Shaping a minibinder against a Neisseria lysozyme inhibitor

A leucine stands out on a helix near the C-terminus of the Neisseria lysozyme inhibitor. Together with a neighboring methionine and a second leucine, it makes a greasy patch among charged residues. This protein was the target for a ranked series of variants of a 76-residue minibinder.

Target sequence: MRKSKVITIAATFWVLVTGFASAKEIYPFDLVKKQPYKAIWGQEVWREVRDKNDDWLKGAGGVATPLEPVIIGSQKYQRATVCEPHNCSDNIIYFLINSRKLVGIQFKHNDNGYLNVIRYGSRSRIEENYLINWYKRDQQKLEAMLEKP

Starting binder sequence: MKREQKTVEITDKDGTIIVLFMTVDTSDSDRQTVASLRVNTISPDGDVKPADPDWTKRLLKFLRENPTILVSLLHR

Predicted starting complex, target first:
């Protein structure tokens, strides 16, 4: 006979399905293979690369995180990061992209430990502050987690 | 799916070395996830102990929720 507590299993199933949204993870290099993202990344990131050692940025070809949807102000974006292979601690781009534009900020430490901040795409204070704060939180989150509460 | 063991060492501000033993699953599309985590600490005196299990569970959840941090640790 069914018990009301056993129905918790069905509710858990419902929550798991709802929580995932069933979306397949898509990476920056997948997205920028197709228009308009190919043109946006090519024109607003790759064409603007000035350091010959940053060729990994071509086609968002470095080490990437999955795209995640985010709403900033009234704008819908996908957010992700791409970093230099074998140097992801010290050379990484945080970015927001949609079908119309990109806002990106590359955080790059030189050999002296000095942080270079390189901006790509549209200039927007709100989106740029989001990216800067996201980078700062990531830099501090691991340290905070490693402090035993 | 391919499963690999990755070891990462992090030195905290007290000089304690935190050693992460991660089992990392890599899918056919090169997606990486942490399947399991074990952690040891090495005190400045060289004493090796397993980290607190509850803290280790929280760290595993943290790494799953923070892919940028995971990528930085795996691809230093």
């Amino acid at each position: 006979m069914r018990k009301s507590k056993v129905i918790t299993i069905a509710a858990t199933f419902w929550v798991l399905v709802t929580g995932f949204a069933s979306a397949k993870e898509i990476y920056p290099f997948d997205l920028v293979k197709k228009q308009p993202y190919k043109a946006i990344w090519g024109q607003e990131v790759w064409r603007e690369v000035r350091d010959k050692n940053d060729d990994w940025l071509k086609g968002a070809g470095g080490v990437a995180t999955p795209l995640e949807p985010v709403i900033i102000g009234s704008q819908k974006y996908q957010r992700a990061t791409v970093c230099e292979p074998h140097n992801c601690s010290d050379n990484i781009i945080y970015f927001l992209i949609n079908s119309r534009k990109l806002v990106g900020i590359q955080f790059k430490h030189n050999d002296n430990g000095y942080l270079n901040v390189i901006r790509y795409g549209s200039r927007s204070r709100i989106e740029e502050n989001y990216l800067i704060n996201w980078y700062k939180r990531d830099q501090q989150k691991l340290e905070a987690m490693l402090e035993k509460p | 799916m391919k499963r690999e063991q990755k070891t990462v060492e992090i030195t905290d501000k007290d000089g304690t070395i935190i050693v992460l033993f991660m089992t990392v699953d890599t899918s056919d599309s090169d997606r990486q996830t942490v399947a399991s985590l074990r952690v040891n600490t090495i005190s400045p005196d060289g004493d090796v102990k397993p980290a607190d299990p509850d803290w280790t569970k929280r760290l595993l959840k943290f790494l799953r929720e923070n892919p940028t941090i995971l990528v930085s640790l795996l691809h230093r």

All structures and effects on binding described here were computed, and none has been tested by experiment.

That leucine is the target's L146, and at the start the binder's I10, I18 and W55 lay against it. The binder's first helix also covered target K141, L142 and M145, while its second helix reached across to target V63, T81, C88 and Y94.

The first trial was L73A, and the prediction was that the target would find this binder a far looser partner than the starting design. Binder L73, in the second helix, only grazed target L142, yet with alanine there the binder could not be placed reliably. So light a contact hardly explains the loss, and the leucine may also have supported the binder's own fold.

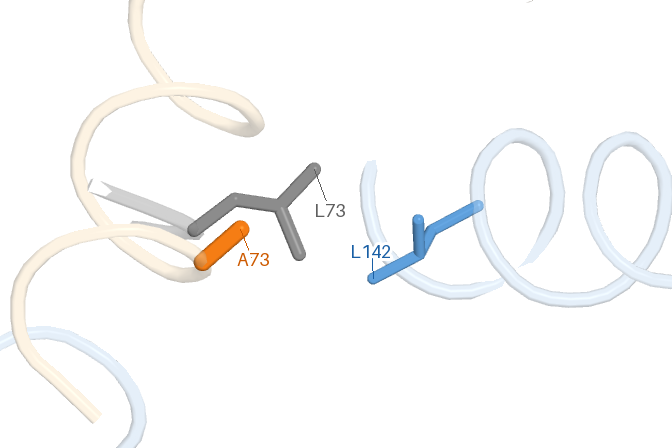
L73A beside target L142, with the old side chain in gray, the new one in orange and the target's residues in blue. These views use one predicted model apiece and draw its polar contacts as dashes; only those that persist from model to model count as bonds in the text.

The consequence of I10R was a large predicted loss in binding. Binder I10, on the first strand, had rested against target L146, and the arginine variant had no dependable bound structure. A long, charged side chain probably suited this greasy spot poorly, since burying a charge means stripping away its water.

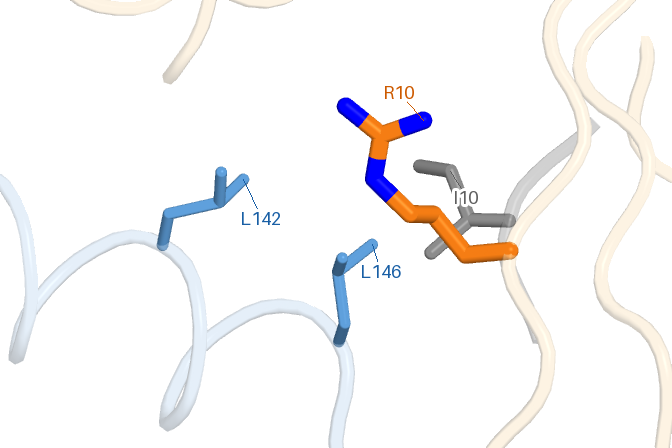
I10R with target L142 and L146.

Back in the second helix, L73M lowered predicted binding. The model could not say with confidence what replaced the leucine's light touch on target L142. Methionine cost less than alanine had, which suggests that hydrophobic bulk counted for something here, although a flexible chain was an imperfect substitute for branched leucine.

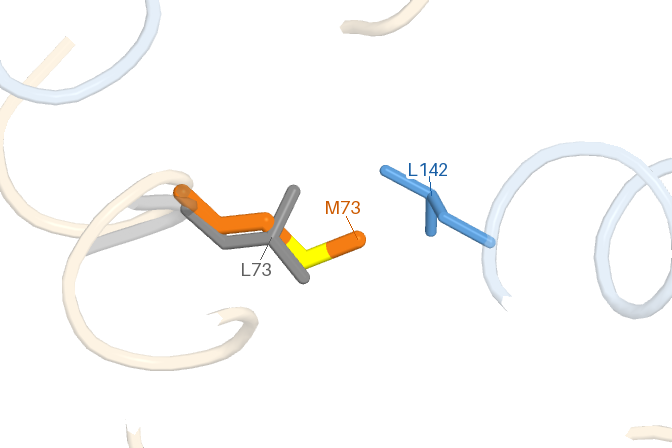
L73M with target L142.

Against the starting design, the T68D variant was predicted to be a much weaker binder. Binder T68, also in the second helix, had hydrogen-bonded to target T81 and nestled against both T81 and Y94. No convincing complex emerged with aspartate. Threonine offers a hydroxyl and a methyl group in a small space, and a negative charge likely could not fill both roles.

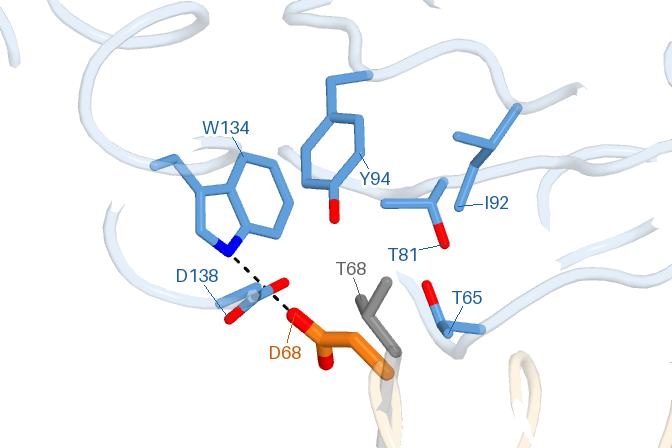
T68D among target T65, T81, I92, Y94, W134 and D138.

With K13N, the computed comparison came out about even. Neither lysine nor asparagine kept a steady contact with the target from this binder loop, so there was apparently little to gain or lose. The change was not kept.

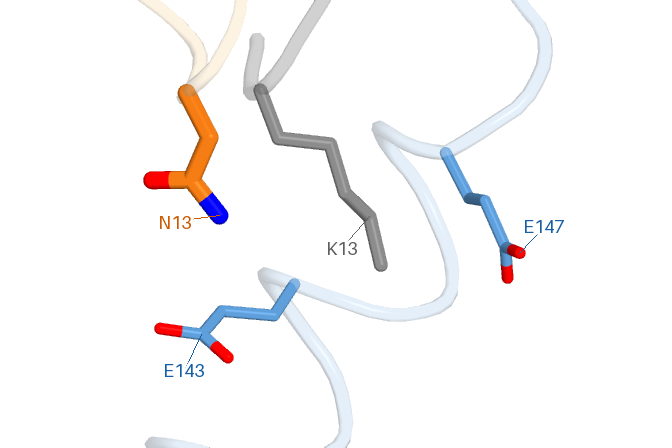
K13N with target E143 and E147.

In silico, the R76K variant's affinity was on par with the best design so far. At the binder's tail, arginine had skimmed target H86, N87 and S89, and lysine did the same while also brushing C88. Elsewhere, binder K13 gained a salt bridge to target E143, with no evident net benefit. Either positive side chain seemed to serve, and arginine stayed.

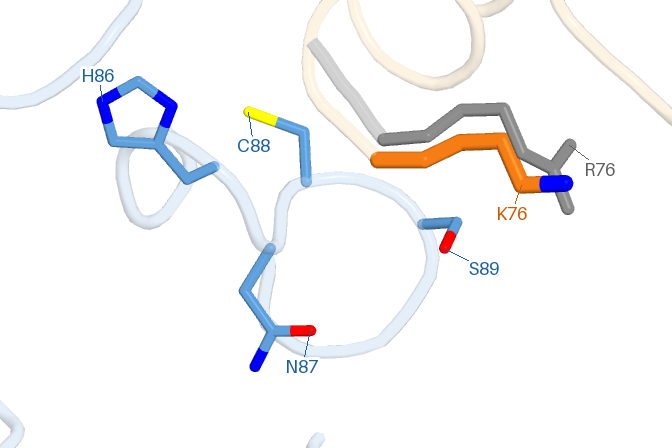
R76K beside target H86, N87, C88 and S89.

With I69F built into the binder, the target was expected to find it a much looser partner. Binder I69, in the second helix, had fitted against target D138 and L142, whereas the variant's position on the target was uncertain. Both side chains are hydrophobic, so the likely trouble was the size and flat shape of the ring.

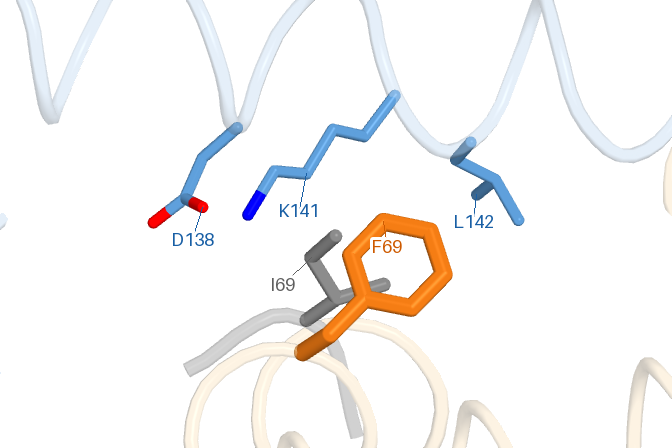
I69F laid onto the earlier design's pose, with target D138, K141 and L142.

For N66Y, the modeled result was a large loss in binding. Binder N66, in the loop between the helices, had made a hydrogen bond to target K141, and the tyrosine variant gave no trustworthy arrangement. Tyrosine can form hydrogen bonds too, but its hydroxyl sits at the far end of a ring, probably out of position for this one.

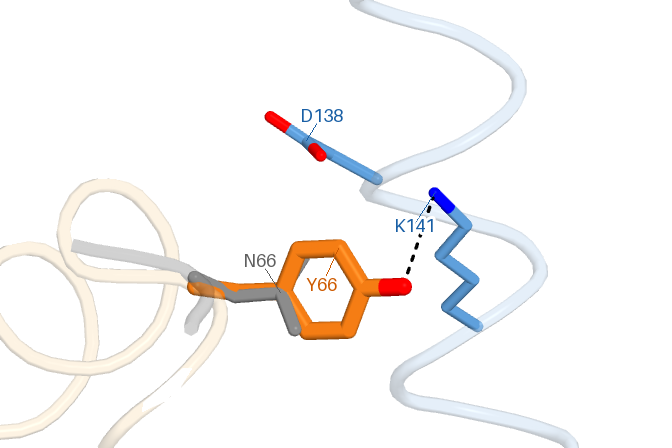
N66Y with target D138 and K141.

In the binder's first helix, F62W sharply lowered predicted binding. The phenylalanine had lain across target K141, L142 and M145, and with tryptophan the model found no clear way to seat the binder. The larger double ring may have overfilled the space between binder and target helices.

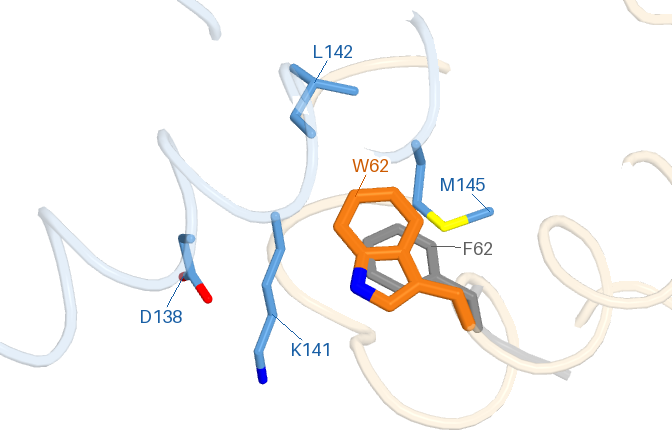
F62W facing target D138, K141, L142 and M145.

The W55F variant was predicted to bind about as well as the best design so far. Binder W55, in the first helix, had touched target M145, L146 and P149 and hydrogen-bonded to the M145 backbone. Phenylalanine kept the packing on M145 and L146 but lost the rest, while binder R58 came to lie against M145. That new contact may have compensated, or the hydrogen bond may have been worth little. Tryptophan stayed.

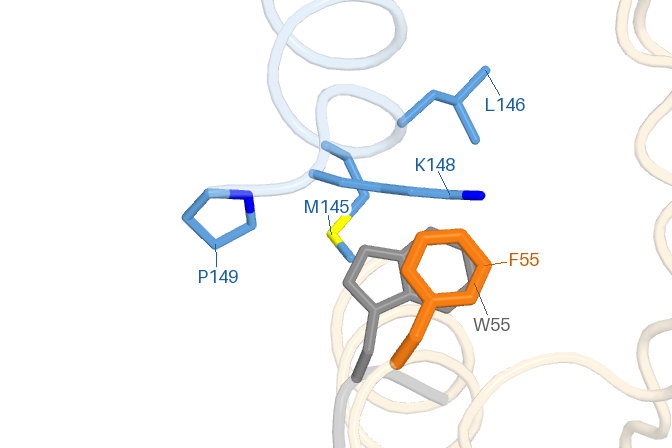
W55F with target M145, L146, K148 and P149.

At the same position, W55M came out worse in the computed comparison. The tryptophan's contacts around target M145 gave way to a complex too uncertain to read. Phenylalanine had also lacked the hydrogen bond and was tolerated, so the missing aromatic ring is the likelier explanation. The starting design remained the best so far.

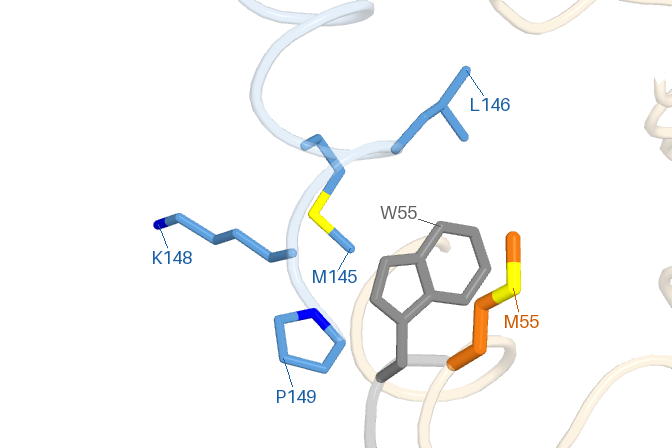
W55M with target M145, L146, K148 and P149.

The computed affinity of the I18F variant improved greatly over the starting design. On the binder's second strand, both isoleucine and phenylalanine leaned on target L146, so the contacts alone do not explain the gain. Plausibly the broader ring covered that leucine more fully. I18F was carried forward.

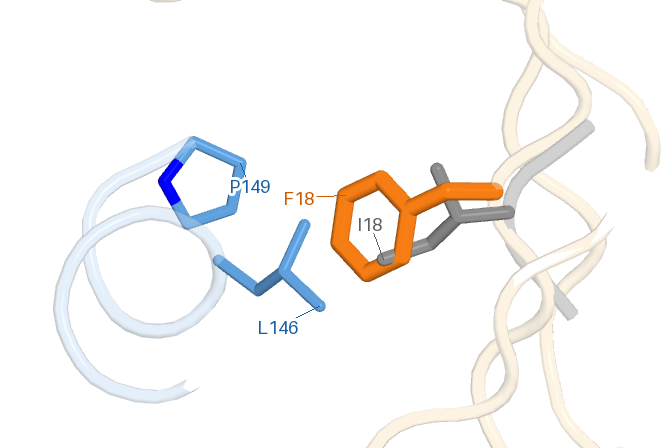
I18F with target L146 and P149.

When D12R was added, the target was predicted to find the binder a tighter partner. Binder D12, on the first strand, had scarcely reached target L146. Arginine lay along target L146 and E147 and hydrogen-bonded to the L146 backbone, although binder K13 lost a salt bridge it had made with E147 in the preceding design. Longer reach and a positive charge probably suited this acidic end of the target's helix. D12R joined I18F in the best design so far.

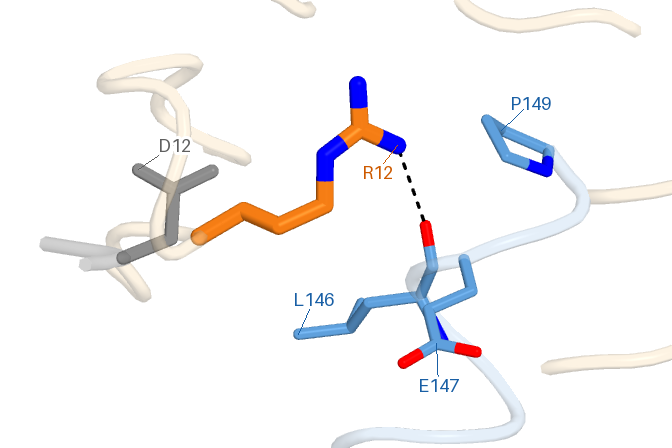
D12R with target L146, E147 and P149.

The consequence of D30G was a loss in predicted binding. Binder D30, on the third strand, had made glancing contact with target Y27, and glycine made no lasting contact. That small difference explains little, though glycine's flexibility may have loosened the strand in this version of the binder. Aspartate was retained.

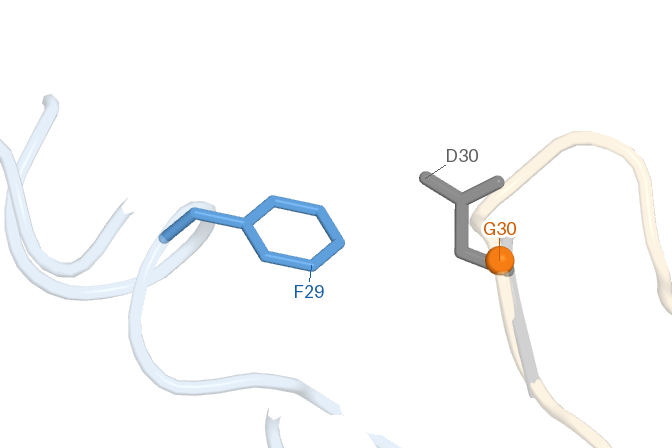
D30G with target F29.

On the first strand, R12Y lowered modeled binding. Tyrosine lay against target E143, L146 and E147, but lacked the arginine's hydrogen bond to the L146 backbone. Since arginine had also outranked aspartate, that bond, the positive charge or both seemed to matter more than packing alone. R12 stayed.

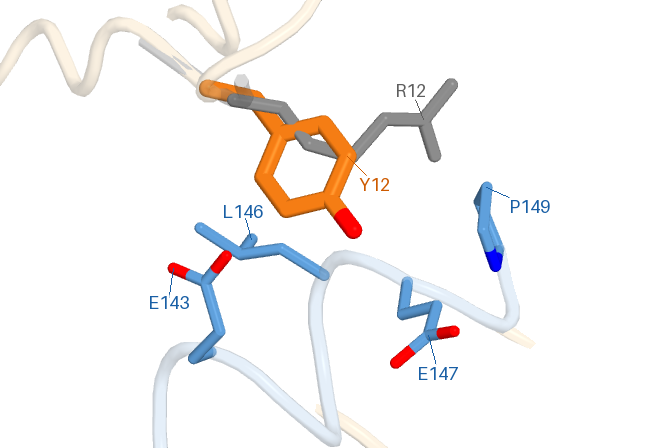
R12Y with target E143, L146, E147 and P149.

Versus the best design so far, the F62L variant was predicted to be the stronger binder. Leucine in the first helix kept the contacts with target K141 and M145 and gave up the one with L142. Given the result for tryptophan, a reasonable inference is that this space was tight and a smaller hydrophobic side chain let the helices settle together. F62L was carried forward with I18F and D12R.

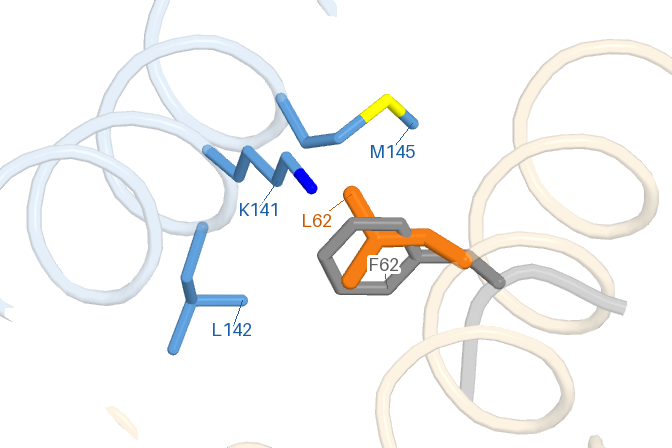
F62L facing target K141, L142 and M145.

Set against that design, T68H was computed to be far worse. Histidine still touched target T81 and Y94, reached W134 and D138, and traded the hydrogen bond to T81 for one to D138. Binder V71 gained contact with target C88, while binder W55 lost a hydrogen bond to the backbone of target K148. With aspartate also disfavored, the position appeared to need threonine's compact shape and its bond to T81, for which the added contacts were no substitute.

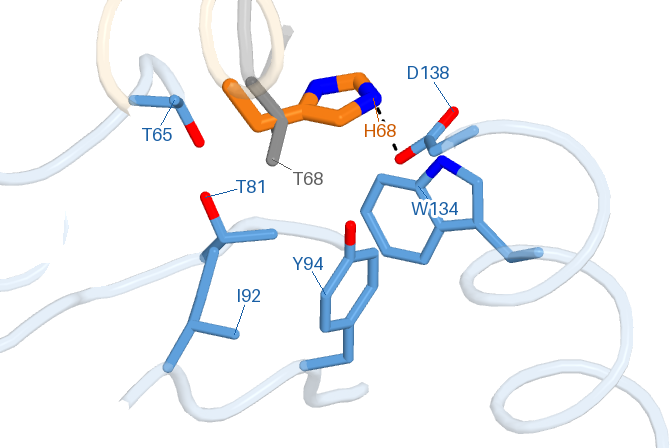
T68H among target T65, T81, I92, Y94, W134 and D138.

D30G was tried again, now alongside F62L, and its computed affinity was on par with the best design so far. Aspartate and glycine each only brushed target Y27. The earlier penalty did not recur, so any cost of glycine here may have depended on the rest of the binder or reflected variation in the predictions. The change was not kept.

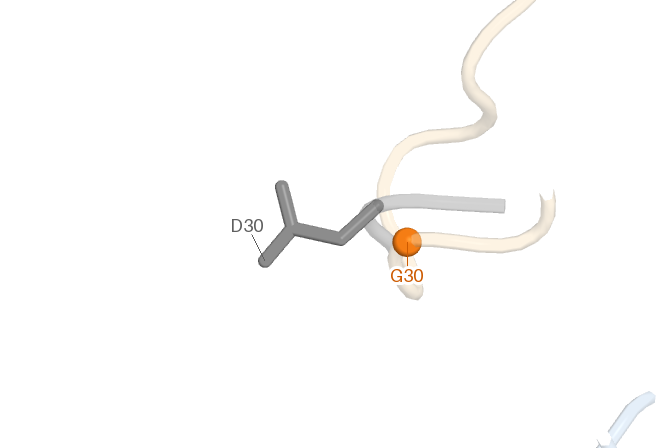
D30G, with no target residue close enough to be drawn.

The best design overall combined D12R, I18F and F62L. It was predicted to bind far better than the start, and its interface was modeled with confidence.

Final binder sequence: MKREQKTVEITRKDGTIFVLFMTVDTSDSDRQTVASLRVNTISPDGDVKPADPDWTKRLLKLLRENPTILVSLLHR

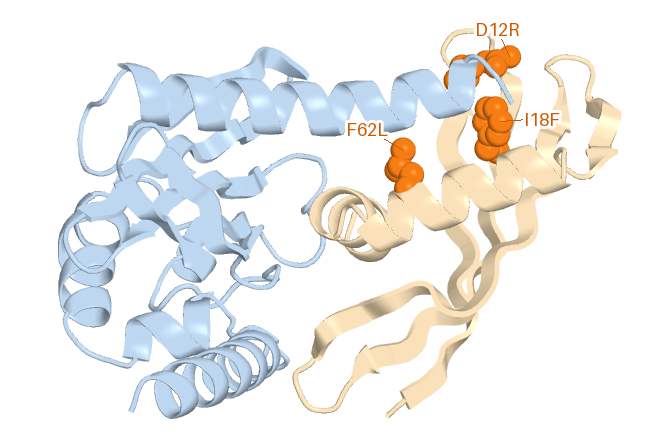
The whole final complex, with the target in pale blue, the binder in pale orange and the side chains changed by D12R, I18F and F62L as orange spheres.

For this target, the predictions favor a closely fitted hydrophobic cover over its L142, M145, L146 and P149. On the binder, that means isoleucine at 10, phenylalanine at 18, an aromatic ring at 55, leucine at 62 and 73, and isoleucine at 69. Size has to be judged position by position, since a ring was favored at 18 while a smaller, branched side chain was favored at 62 and 69.

Around that cover, they favor well-placed polar groups: binder R12 reaching the backbone of target L146, binder N66 meeting target K141, and binder T68 meeting target T81. The final model also paired binder R31 with target E25 and the backbone of binder H75 with target N87 and C88, though neither position was varied. Binder positions 13 and 76 tolerated the changes tried. The predictions argue against arginine at 10, tyrosine or aspartate at 12, methionine at 55, bulky rings at 62, 66 or 69, aspartate or histidine at 68, and a shorter or more flexible side chain at 73.